Designing a nanobody against a NifU family protein

Target, a NifU family protein from Bacteria: MSIEDEKLFDEVKKVIEREIRPIIEADGGRIMLRKVDSGVVYVSLSGACAGCPGAVMTLRGGVERILKMRIKEVKAVKLA
Starting binder, a nanobody: EVQLVESGGGLVQAGGSLRLSCVASGITLSTAAIAWYRQPPGNERDWVATIYRGGSNYADSVKGRFTVSRDNAKNTLYLQMNSLEPEDTATYYCWDFYNDIWGQGTLVTVSS

Predicted starting complex, target first:
Amino acid sequence: MSIEDEKLFDEVKKVIEREIRPIIEADGGRIMLRKVDSGVVYVSLSGACAGCPGAVMTLRGGVERILKMRIKEVKAVKLA
Amino acid sequence: EVQLVESGGGLVQAGGSLRLSCVASGITLSTAAIAWYRQPPGNERDWVATIYRGGSNYADSVKGRFTVSRDNAKNTLYLQMNSLEPEDTATYYCWDFYNDIWGQGTLVTVSS
């Protein structure tokens, strides 16, 4: 993992903890930051609606929206 | 369909207070995750505060001055803004986290 990826990981972790995790956990879900690779953020989602296509699309949309708005280096968010 | 409509913006002097409203339709606000963002003139949108099931969270720049709340009977979210400063001047938007839907915004201008 490059130094750039390590810095981005830390920035993404802060945003997830502060702005995203409280929302997801309040609804019975769980989000984990797995890695950052060349501007692509990998997360896993589990809990209440982890396997539901509608819920996954909504969470990925909202999660990706926040991360890209807050951190310009984020190019995409994918499920790991 | 989900809609969010902001209102309550206007001109206010520094040190003043203003309450913004976000009226939601097509969702149940008591279980929704809705955030306030603001876009200062010529700048990017910045996160202000989020209300979610069982809690709320705030950006450091507004903690202690702004309070987010909801009235579930009216399906309306409020942003109470106190001790306003000129740097709070922006268009304020509400945003639905799960549906990725924005309101059209309401302008707040804080004069010195």

The target sequence may be one domain of a longer protein. NifU-type proteins are known for helping to assemble iron-sulfur clusters. The binder is a nanobody, a single antibody domain that reaches its target mainly through three variable loops, the CDRs, held on a framework. Residues are numbered sequentially along each chain. Every structure and outcome here is computed, not measured: each effect is read from a predicted model of the complex, and no experiment confirms it.

The site on the target is mostly helical. One stretch offers Arg18, Glu19, Pro22, Ile23, Ile24, Ala26 and Asp27; another offers Thr58, Leu59, Gly62, Val63, Arg65, Ile66, Met69 and Arg70. It is therefore a greasy patch, rich in isoleucine, with charges around it. In the starting model, the binder's Trp95 and Phe97, both in CDR3, lie against this patch. Binder Tyr98 touches Ile23 and hydrogen-bonds to Asp27, and binder Asp100 forms a salt bridge with Arg65. In CDR2, Tyr52 rests on Pro22, Ile23 and Ala26. The steps below change the binder only, and each is compared with the parent sequence, meaning the best design so far.

Step 1 changes asparagine 57 to glutamate. This CDR2 residue hydrogen-bonds through its side chain to the backbone of target Arg18. The variant's predicted affinity for the target is higher than the parent's, so the change is kept. Glu57 now lies against Pro22, and the bond to Arg18 is gone. A likely reason is that a negative charge suits a neighborhood containing Arg18, although the model shows no direct salt bridge here.

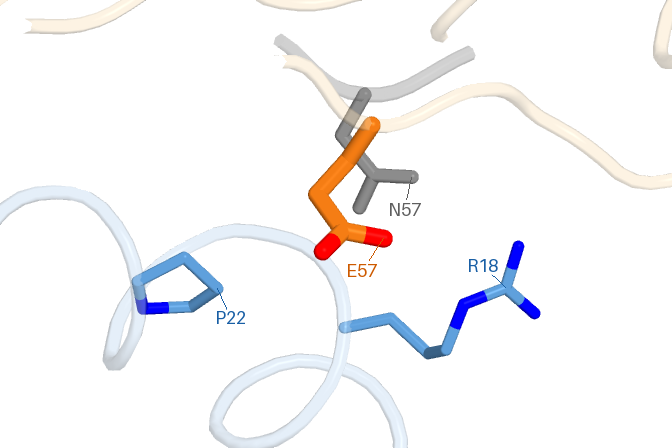
Asparagine 57 to glutamate, with the old side chain in gray, the new one in orange and target residues Arg18 and Pro22 in blue. Dashes in these pictures mark polar contacts in a single prediction; only those that persist from model to model count as bonds in the text.

Step 2 makes three changes: tyrosine 52 to alanine in CDR2, and phenylalanine 97 to glutamate and tyrosine 98 to valine in CDR3. Tyr52 touches Pro22, Ile23 and Ala26; Phe97 sits among Ile23, Leu59, Gly62 and Ile66; Tyr98 meets Ile23 and Asp27. Together, the changes are predicted to make the nanobody bind the target much worse, and the parent sequence stands. The model gives no dependable placement for the new residues. Glu97 would put a charge among greasy side chains, which may contribute, but the three effects cannot be separated.

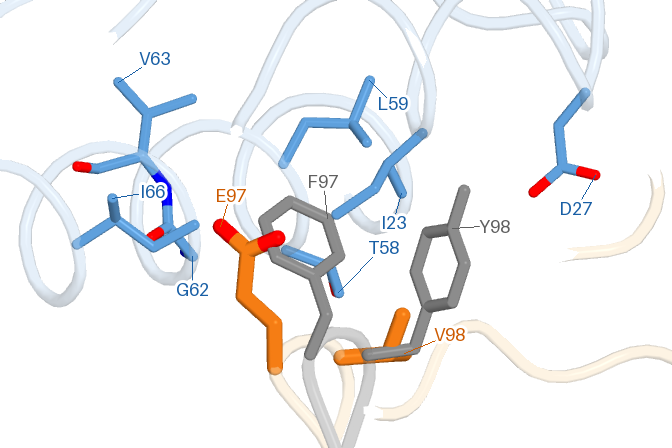
Phenylalanine 97 to glutamate and tyrosine 98 to valine, laid onto the earlier design's pose, near target Ile23, Asp27, Leu59 and Ile66.

Step 3 changes arginine 53 to isoleucine and glutamate 57 to tryptophan in CDR2, and aspartate 100 to glutamate in CDR3. Arg53 forms a salt bridge with Asp27 and a hydrogen bond to the backbone of Ala26; Glu57 touches Pro22; Asp100 pairs with Arg65. Predicted affinity for the target worsens greatly, and none of the changes is kept. The new contacts cannot be read with confidence. Isoleucine cannot replace the charge pairing with Asp27, which is one plausible cost among three changes.

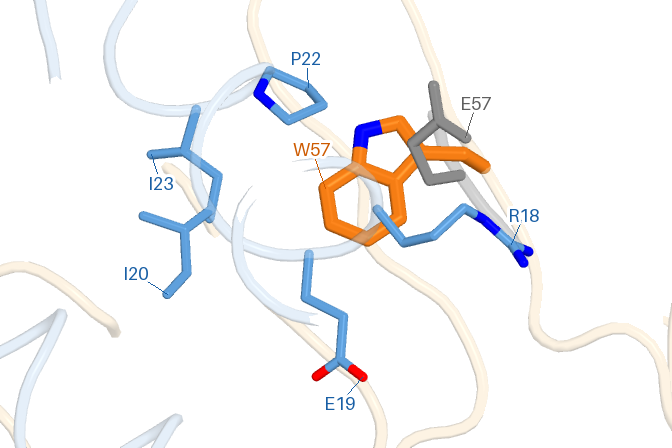
Glutamate 57 to tryptophan, laid onto the earlier design's pose, near target Arg18, Glu19, Pro22 and Ile23.

Step 4 takes aspartate 100 to asparagine by itself. The aspartate holds Arg65 through a salt bridge. The model suggests that this variant binds the target about as strongly as the parent, which stays in place. Asn100 still touches Arg65 and now hydrogen-bonds to it. Asparagine is similar in size and still polar, so it probably makes up for much of the lost charge pairing.

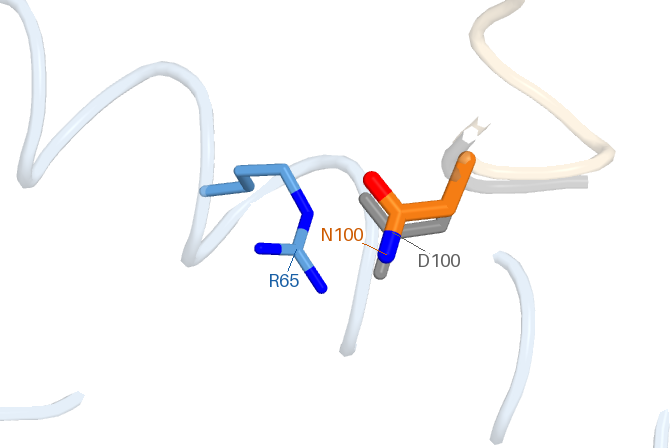
Aspartate 100 to asparagine, beside target Arg65.

Step 5 repeats aspartate 100 to asparagine and adds tyrosine 58 to serine in CDR2 and tyrosine 98 to phenylalanine in CDR3. Tyr58 hydrogen-bonds to Arg18 through its own backbone, while Tyr98 touches Ile23 and Asp27 and hydrogen-bonds to Asp27. The combination is predicted to render the binder more potent than the parent, and all three changes are carried forward. Ser58 keeps the backbone bond, Phe98 keeps its contacts but not its hydrogen bond, and Glu57 now forms a salt bridge with Arg18. Since asparagine 100 alone made little difference, the gain probably depends on one or both of the other changes; the step does not say which.

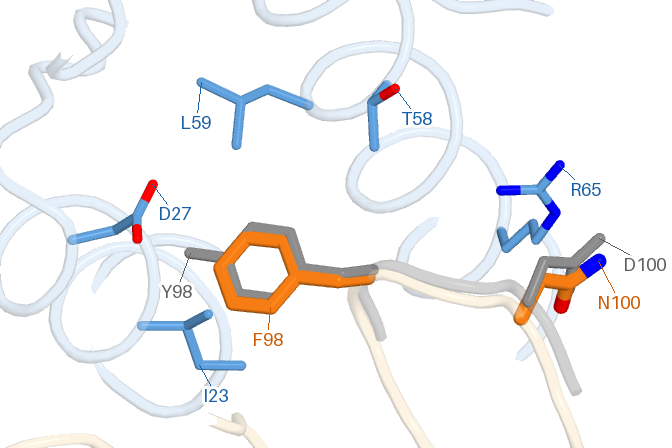
Tyrosine 98 to phenylalanine and aspartate 100 to asparagine, near target Ile23, Asp27, Thr58, Leu59 and Arg65.

Step 6 changes glycine 54 to aspartate and serine 58 to glutamate in CDR2, and asparagine 100 to arginine in CDR3. Gly54 has no steady contact with the target, Ser58 holds Arg18 through its backbone, and Asn100 hydrogen-bonds to Arg65. The variant's predicted affinity is far lower than the parent's, so the changes are dropped. The model does not place the new side chains reliably. Arg100 would bring a positive charge up to positive Arg65, a possible part of the problem.

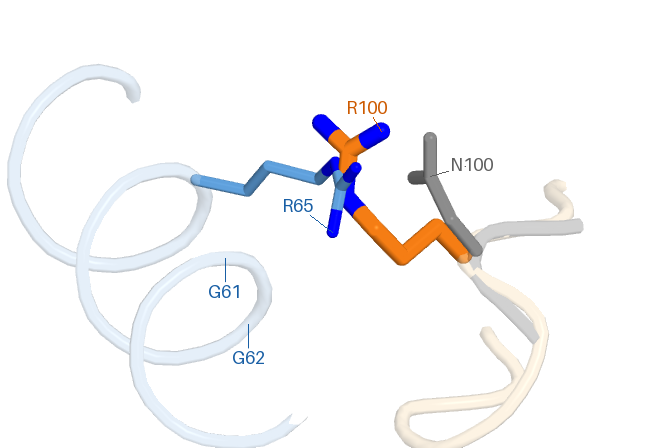
Asparagine 100 to arginine, laid onto the earlier design's pose, near target Gly61, Gly62 and Arg65.

Step 7 changes arginine 53 to tyrosine, alone. In the current parent this CDR2 side chain makes only light contact with Ala26 and Asp27. The change is predicted to make the nanobody bind the target far worse, and arginine stays. No trustworthy position emerges for Tyr53. Losing a positive charge close to Asp27 is a likely cause, though so light a contact does not fully explain so large a drop.

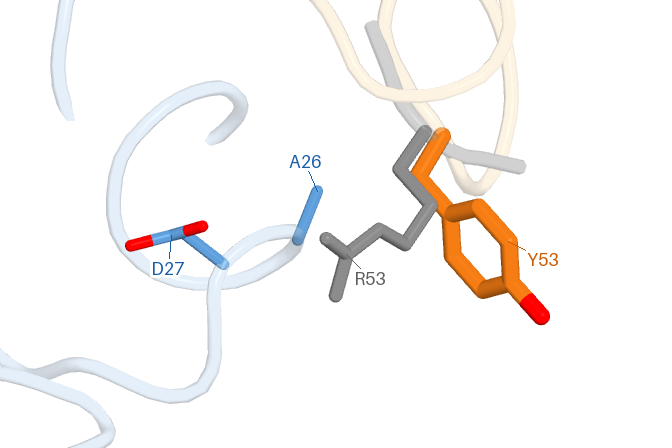
Arginine 53 to tyrosine, laid onto the earlier design's pose, near target Ala26 and Asp27.

Step 8 changes asparagine 100 to glutamate, again alone. The asparagine touches Arg65 and hydrogen-bonds to it. Predicted affinity for the target worsens severely, and the parent sequence is unchanged. Glu100 turns up against Gly61 and Gly62, hydrogen-bonding to the backbone of Gly62, and no longer meets Arg65. The longer side chain seems to fit less well here, even though the shorter acid, aspartate, was tolerated.

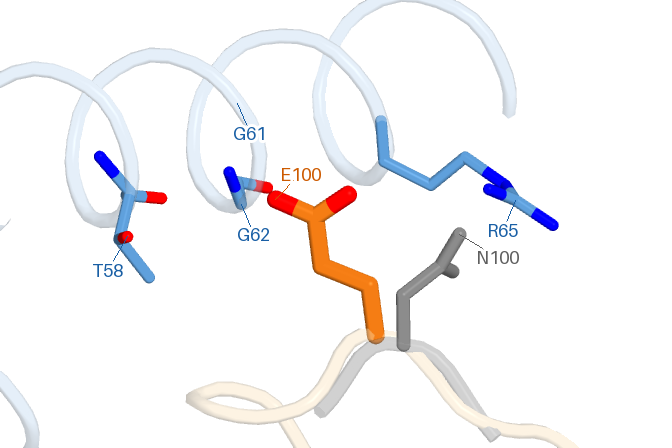
Asparagine 100 to glutamate, near target Thr58, Gly61, Gly62 and Arg65.

Step 9 changes alanine 33 to glycine in CDR1, arginine 53 to lysine in CDR2 and phenylalanine 98 to leucine in CDR3. Ala33 touches Ile23, Arg53 lies lightly near Ala26 and Asp27, and Phe98 covers Ile23 and Asp27. The triple variant seems, by prediction, to bind the target much less strongly than the parent, and it is set aside. Its contacts cannot be assigned with confidence. Glycine and leucine both offer less surface to Ile23, which may matter, but nothing here isolates any one change.

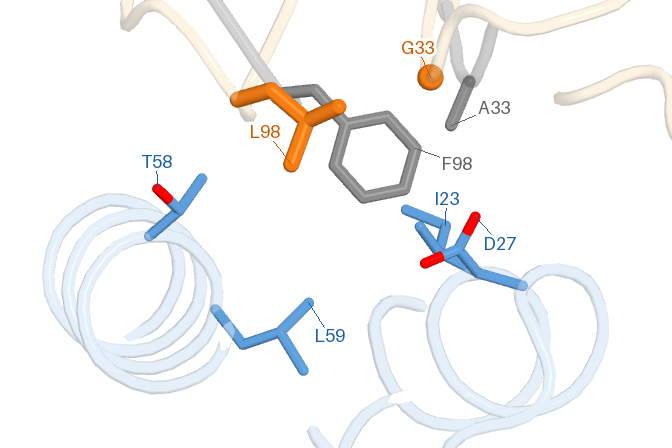
Alanine 33 to glycine and phenylalanine 98 to leucine, laid onto the earlier design's pose, near target Ile23, Asp27, Thr58 and Leu59.

Step 10 changes alanine 33 to tryptophan and isoleucine 34 to asparagine in CDR1, and tyrosine 52 to histidine in CDR2. Ala33 touches Ile23, Ile34 has no steady contact with the target, and Tyr52 rests on Pro22 and Ala26. The three together are predicted to render the binder far less potent than the parent, which is retained. The model leaves the new residues without a reliable placement, so the contacts do not explain the loss. Tryptophan is much larger than alanine, and crowding is one possibility.

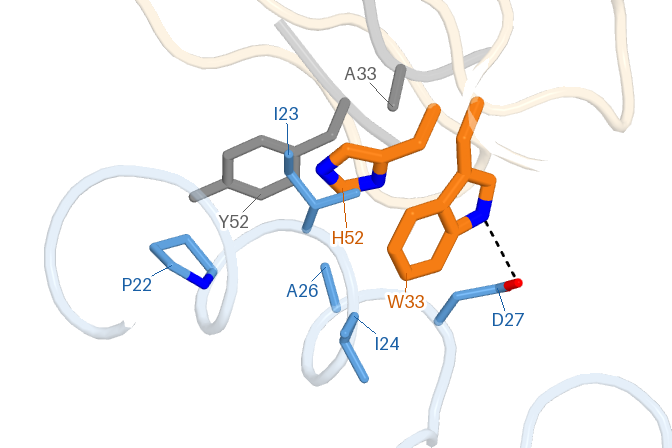
Alanine 33 to tryptophan and tyrosine 52 to histidine, near target Pro22, Ile23, Ile24, Ala26 and Asp27.

Step 11 changes serine 30 to arginine. This CDR1 residue has no steady contact with the target. The variant's predicted affinity is similar to the parent's, and the change is not adopted. Arg30 finds no steady partner either, which fits the small effect.

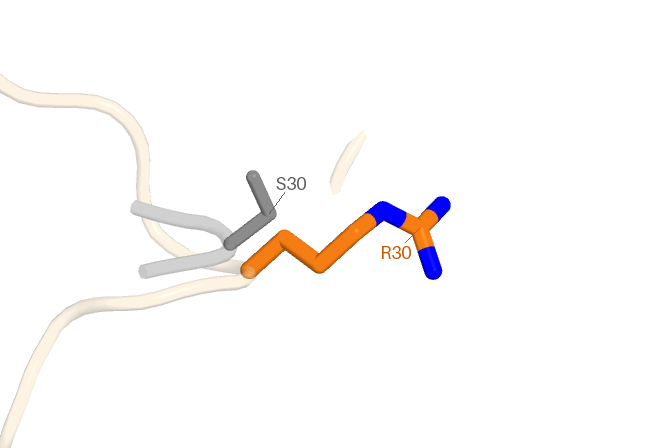
Serine 30 to arginine, with no target residue close enough to be drawn.

Step 12 changes arginine 53 to lysine and glutamate 57 to valine in CDR2, and phenylalanine 97 to glycine in CDR3. Arg53 sits lightly by Ala26 and Asp27, Glu57 forms a salt bridge with Arg18, and Phe97 fills the space among Ile23, Gly62 and Ile66. Together they are predicted to make the nanobody bind the target much worse, and the parent remains. No dependable contacts can be listed. Glycine has no side chain to cover the greasy patch, and valine cannot pair with Arg18; either could contribute.

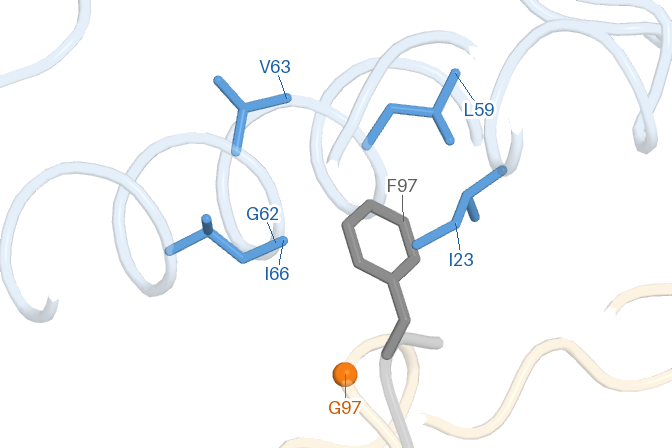
Phenylalanine 97 to glycine, laid onto the earlier design's pose, near target Ile23, Leu59, Gly62, Val63 and Ile66.

Step 13 changes tryptophan 95 to methionine, alone. The CDR3 tryptophan lies against Arg65 and Ile66. Predicted affinity for the target falls a long way, and tryptophan is kept. Met95 still reaches Ile66 but not Arg65, and Glu57 loses its salt bridge with Arg18. The broad aromatic ring probably covers more of the target than the slimmer methionine can.

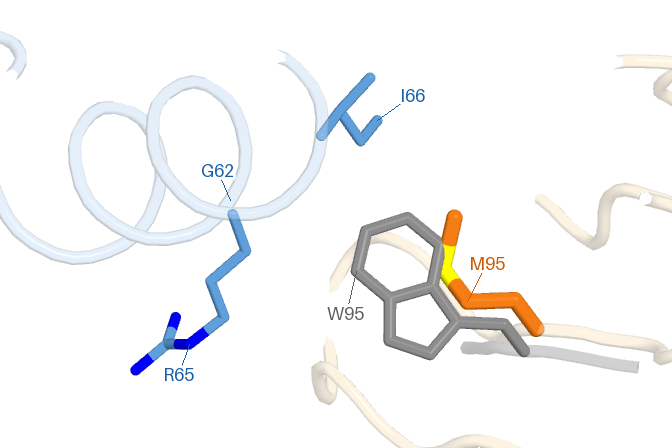
Tryptophan 95 to methionine, near target Gly62, Arg65 and Ile66.

Step 14 changes phenylalanine 97 to methionine, also alone. The phenylalanine touches Ile23, Gly62 and Ile66. The variant seems, by prediction, to bind the target far less strongly than the parent, so phenylalanine remains. The model cannot place Met97 with confidence. Since methionine is also greasy, the aromatic ring itself appears to matter at this position.

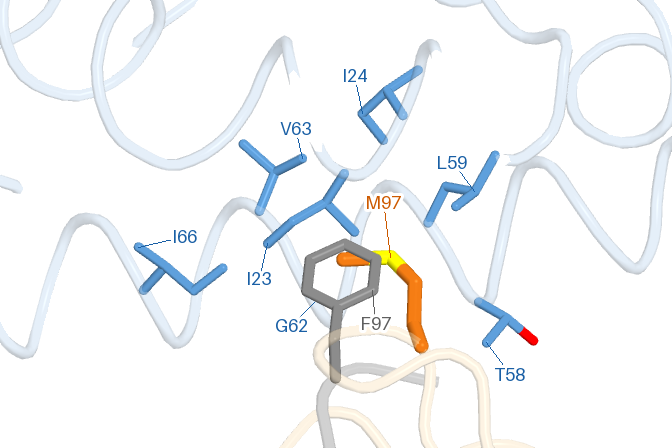
Phenylalanine 97 to methionine, near target Ile23, Ile24, Leu59, Gly62 and Ile66.

Step 15 changes glutamate 57 to aspartate and serine 58 to tryptophan in CDR2, and phenylalanine 98 to tryptophan in CDR3. Glu57 pairs with Arg18, Ser58 bonds to Arg18 through its backbone, and Phe98 touches Ile23 and Asp27. The trio is predicted to render the binder much less potent than the parent, and none of it is carried forward. The new contacts are unclear, and they do not show which change does the harm. The two tryptophans add considerable bulk, which may be hard to fit.

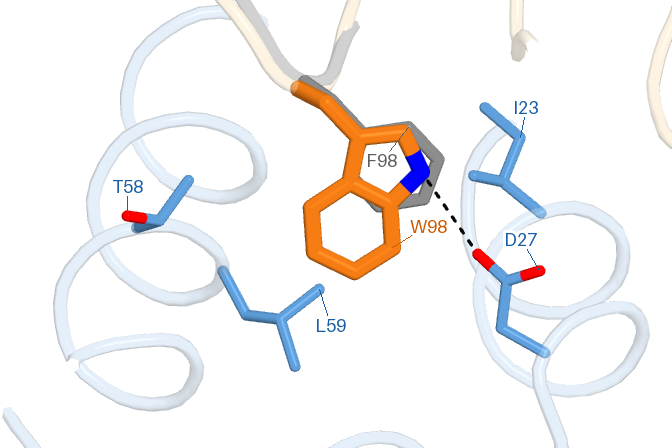
Phenylalanine 98 to tryptophan, near target Ile23, Asp27, Thr58 and Leu59.

Step 16 changes threonine 50 to valine and tyrosine 52 to alanine in CDR2, and phenylalanine 98 to arginine in CDR3. Thr50 touches Ile23, Tyr52 rests on Pro22 and Ala26, and Phe98 covers Ile23 and Asp27. The variant's predicted affinity is higher than the parent's, and all three changes enter the parent sequence. Val50 touches Ile23 and Ala26, Ala52 meets Ala26 and Asp27, and Arg98 forms a salt bridge with Asp27 while touching Thr58. Glu57, however, loses its salt bridge with Arg18. The new pairing of opposite charges at Asp27 is a likely contributor, but the three changes are not tested apart.

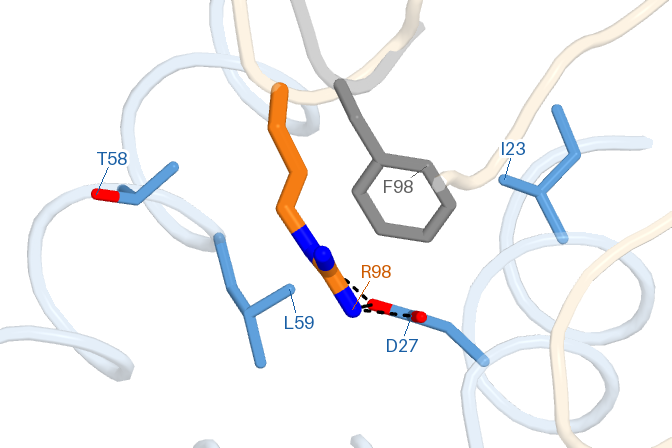
Phenylalanine 98 to arginine, near target Ile23, Asp27, Thr58 and Leu59.

Step 17 changes glycine 54 to glutamate in CDR2, and phenylalanine 97 to aspartate and asparagine 100 to tryptophan in CDR3. Gly54 now shares a backbone-to-backbone hydrogen bond with Ala26, Phe97 reaches Ile23, Ile24, Leu59, Gly62 and Ile66, and Asn100 touches Arg65. Predicted affinity for the target worsens greatly, and the parent sequence stands. The new residues have no reliable placement. Asp97 would set a charge among greasy neighbors, a probable though not isolated cause.

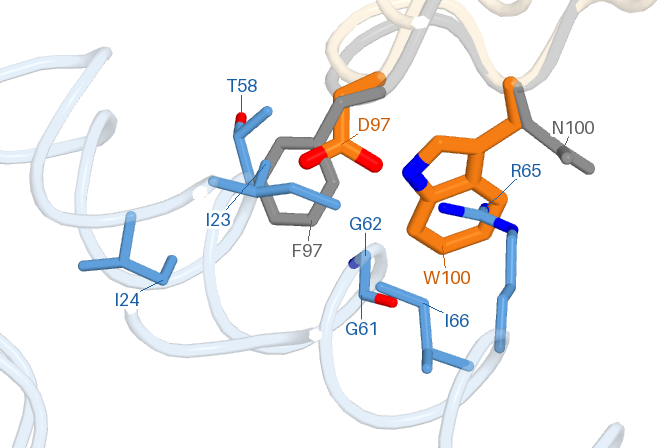
Phenylalanine 97 to aspartate and asparagine 100 to tryptophan, laid onto the earlier design's pose, near target Ile23, Ile24, Leu59, Arg65 and Ile66.

The best design overall is the one reached at step 16. It carries valine 50, alanine 52, glutamate 57, serine 58, arginine 98 and asparagine 100, and it is predicted to bind far better than the starting nanobody.

Best binder sequence: EVQLVESGGGLVQAGGSLRLSCVASGITLSTAAIAWYRQPPGNERDWVAVIARGGSESADSVKGRFTVSRDNAKNTLYLQMNSLEPEDTATYYCWDFRNNIWGQGTLVTVSS

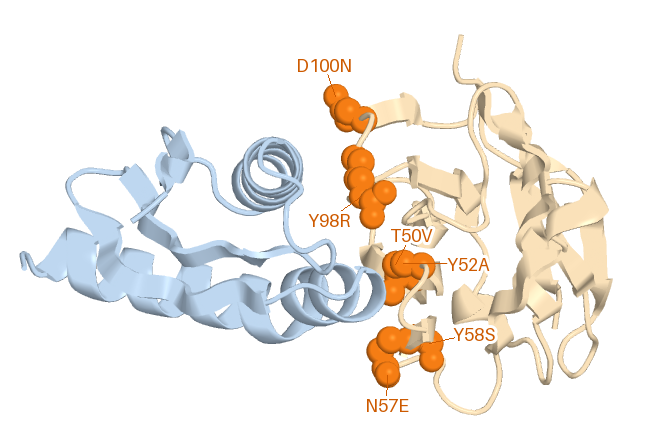
The whole complex of the best design, with the target in pale blue, the binder in pale orange and the side chains that differ from the start shown as orange spheres.

What does this target want from a binder? The predictions favor an aromatic core in CDR3. Position 97 calls for phenylalanine against Ile23, Leu59 and Ile66: methionine alone costs a great deal, and glutamate, glycine and aspartate appear only in failing combinations. Position 95 calls for tryptophan over Arg65 and Ile66, and there too methionine alone is costly.

Around that core, charge and size matter. Near Asp27, the predictions favor arginine at position 53, where tyrosine alone fails; lysine was tried only in losing combinations, so its own effect is open. Arginine at 98 also pairs with Asp27, but it arrived with valine 50 and alanine 52, so credit is shared. Alanine 52 also appears in a failing trio, so its value may depend on its companions. At position 57, glutamate is the one gain seen in isolation. At position 100, facing Arg65, aspartate and asparagine perform alike, whereas glutamate alone does badly; arginine and tryptophan appear only in failing sets.

The things to avoid are charges or missing side chains at position 97, and the loss of the ring at 95 or 97. Position 30 makes no steady contact, and arginine there changes little, so it offers little to gain from this kind of change.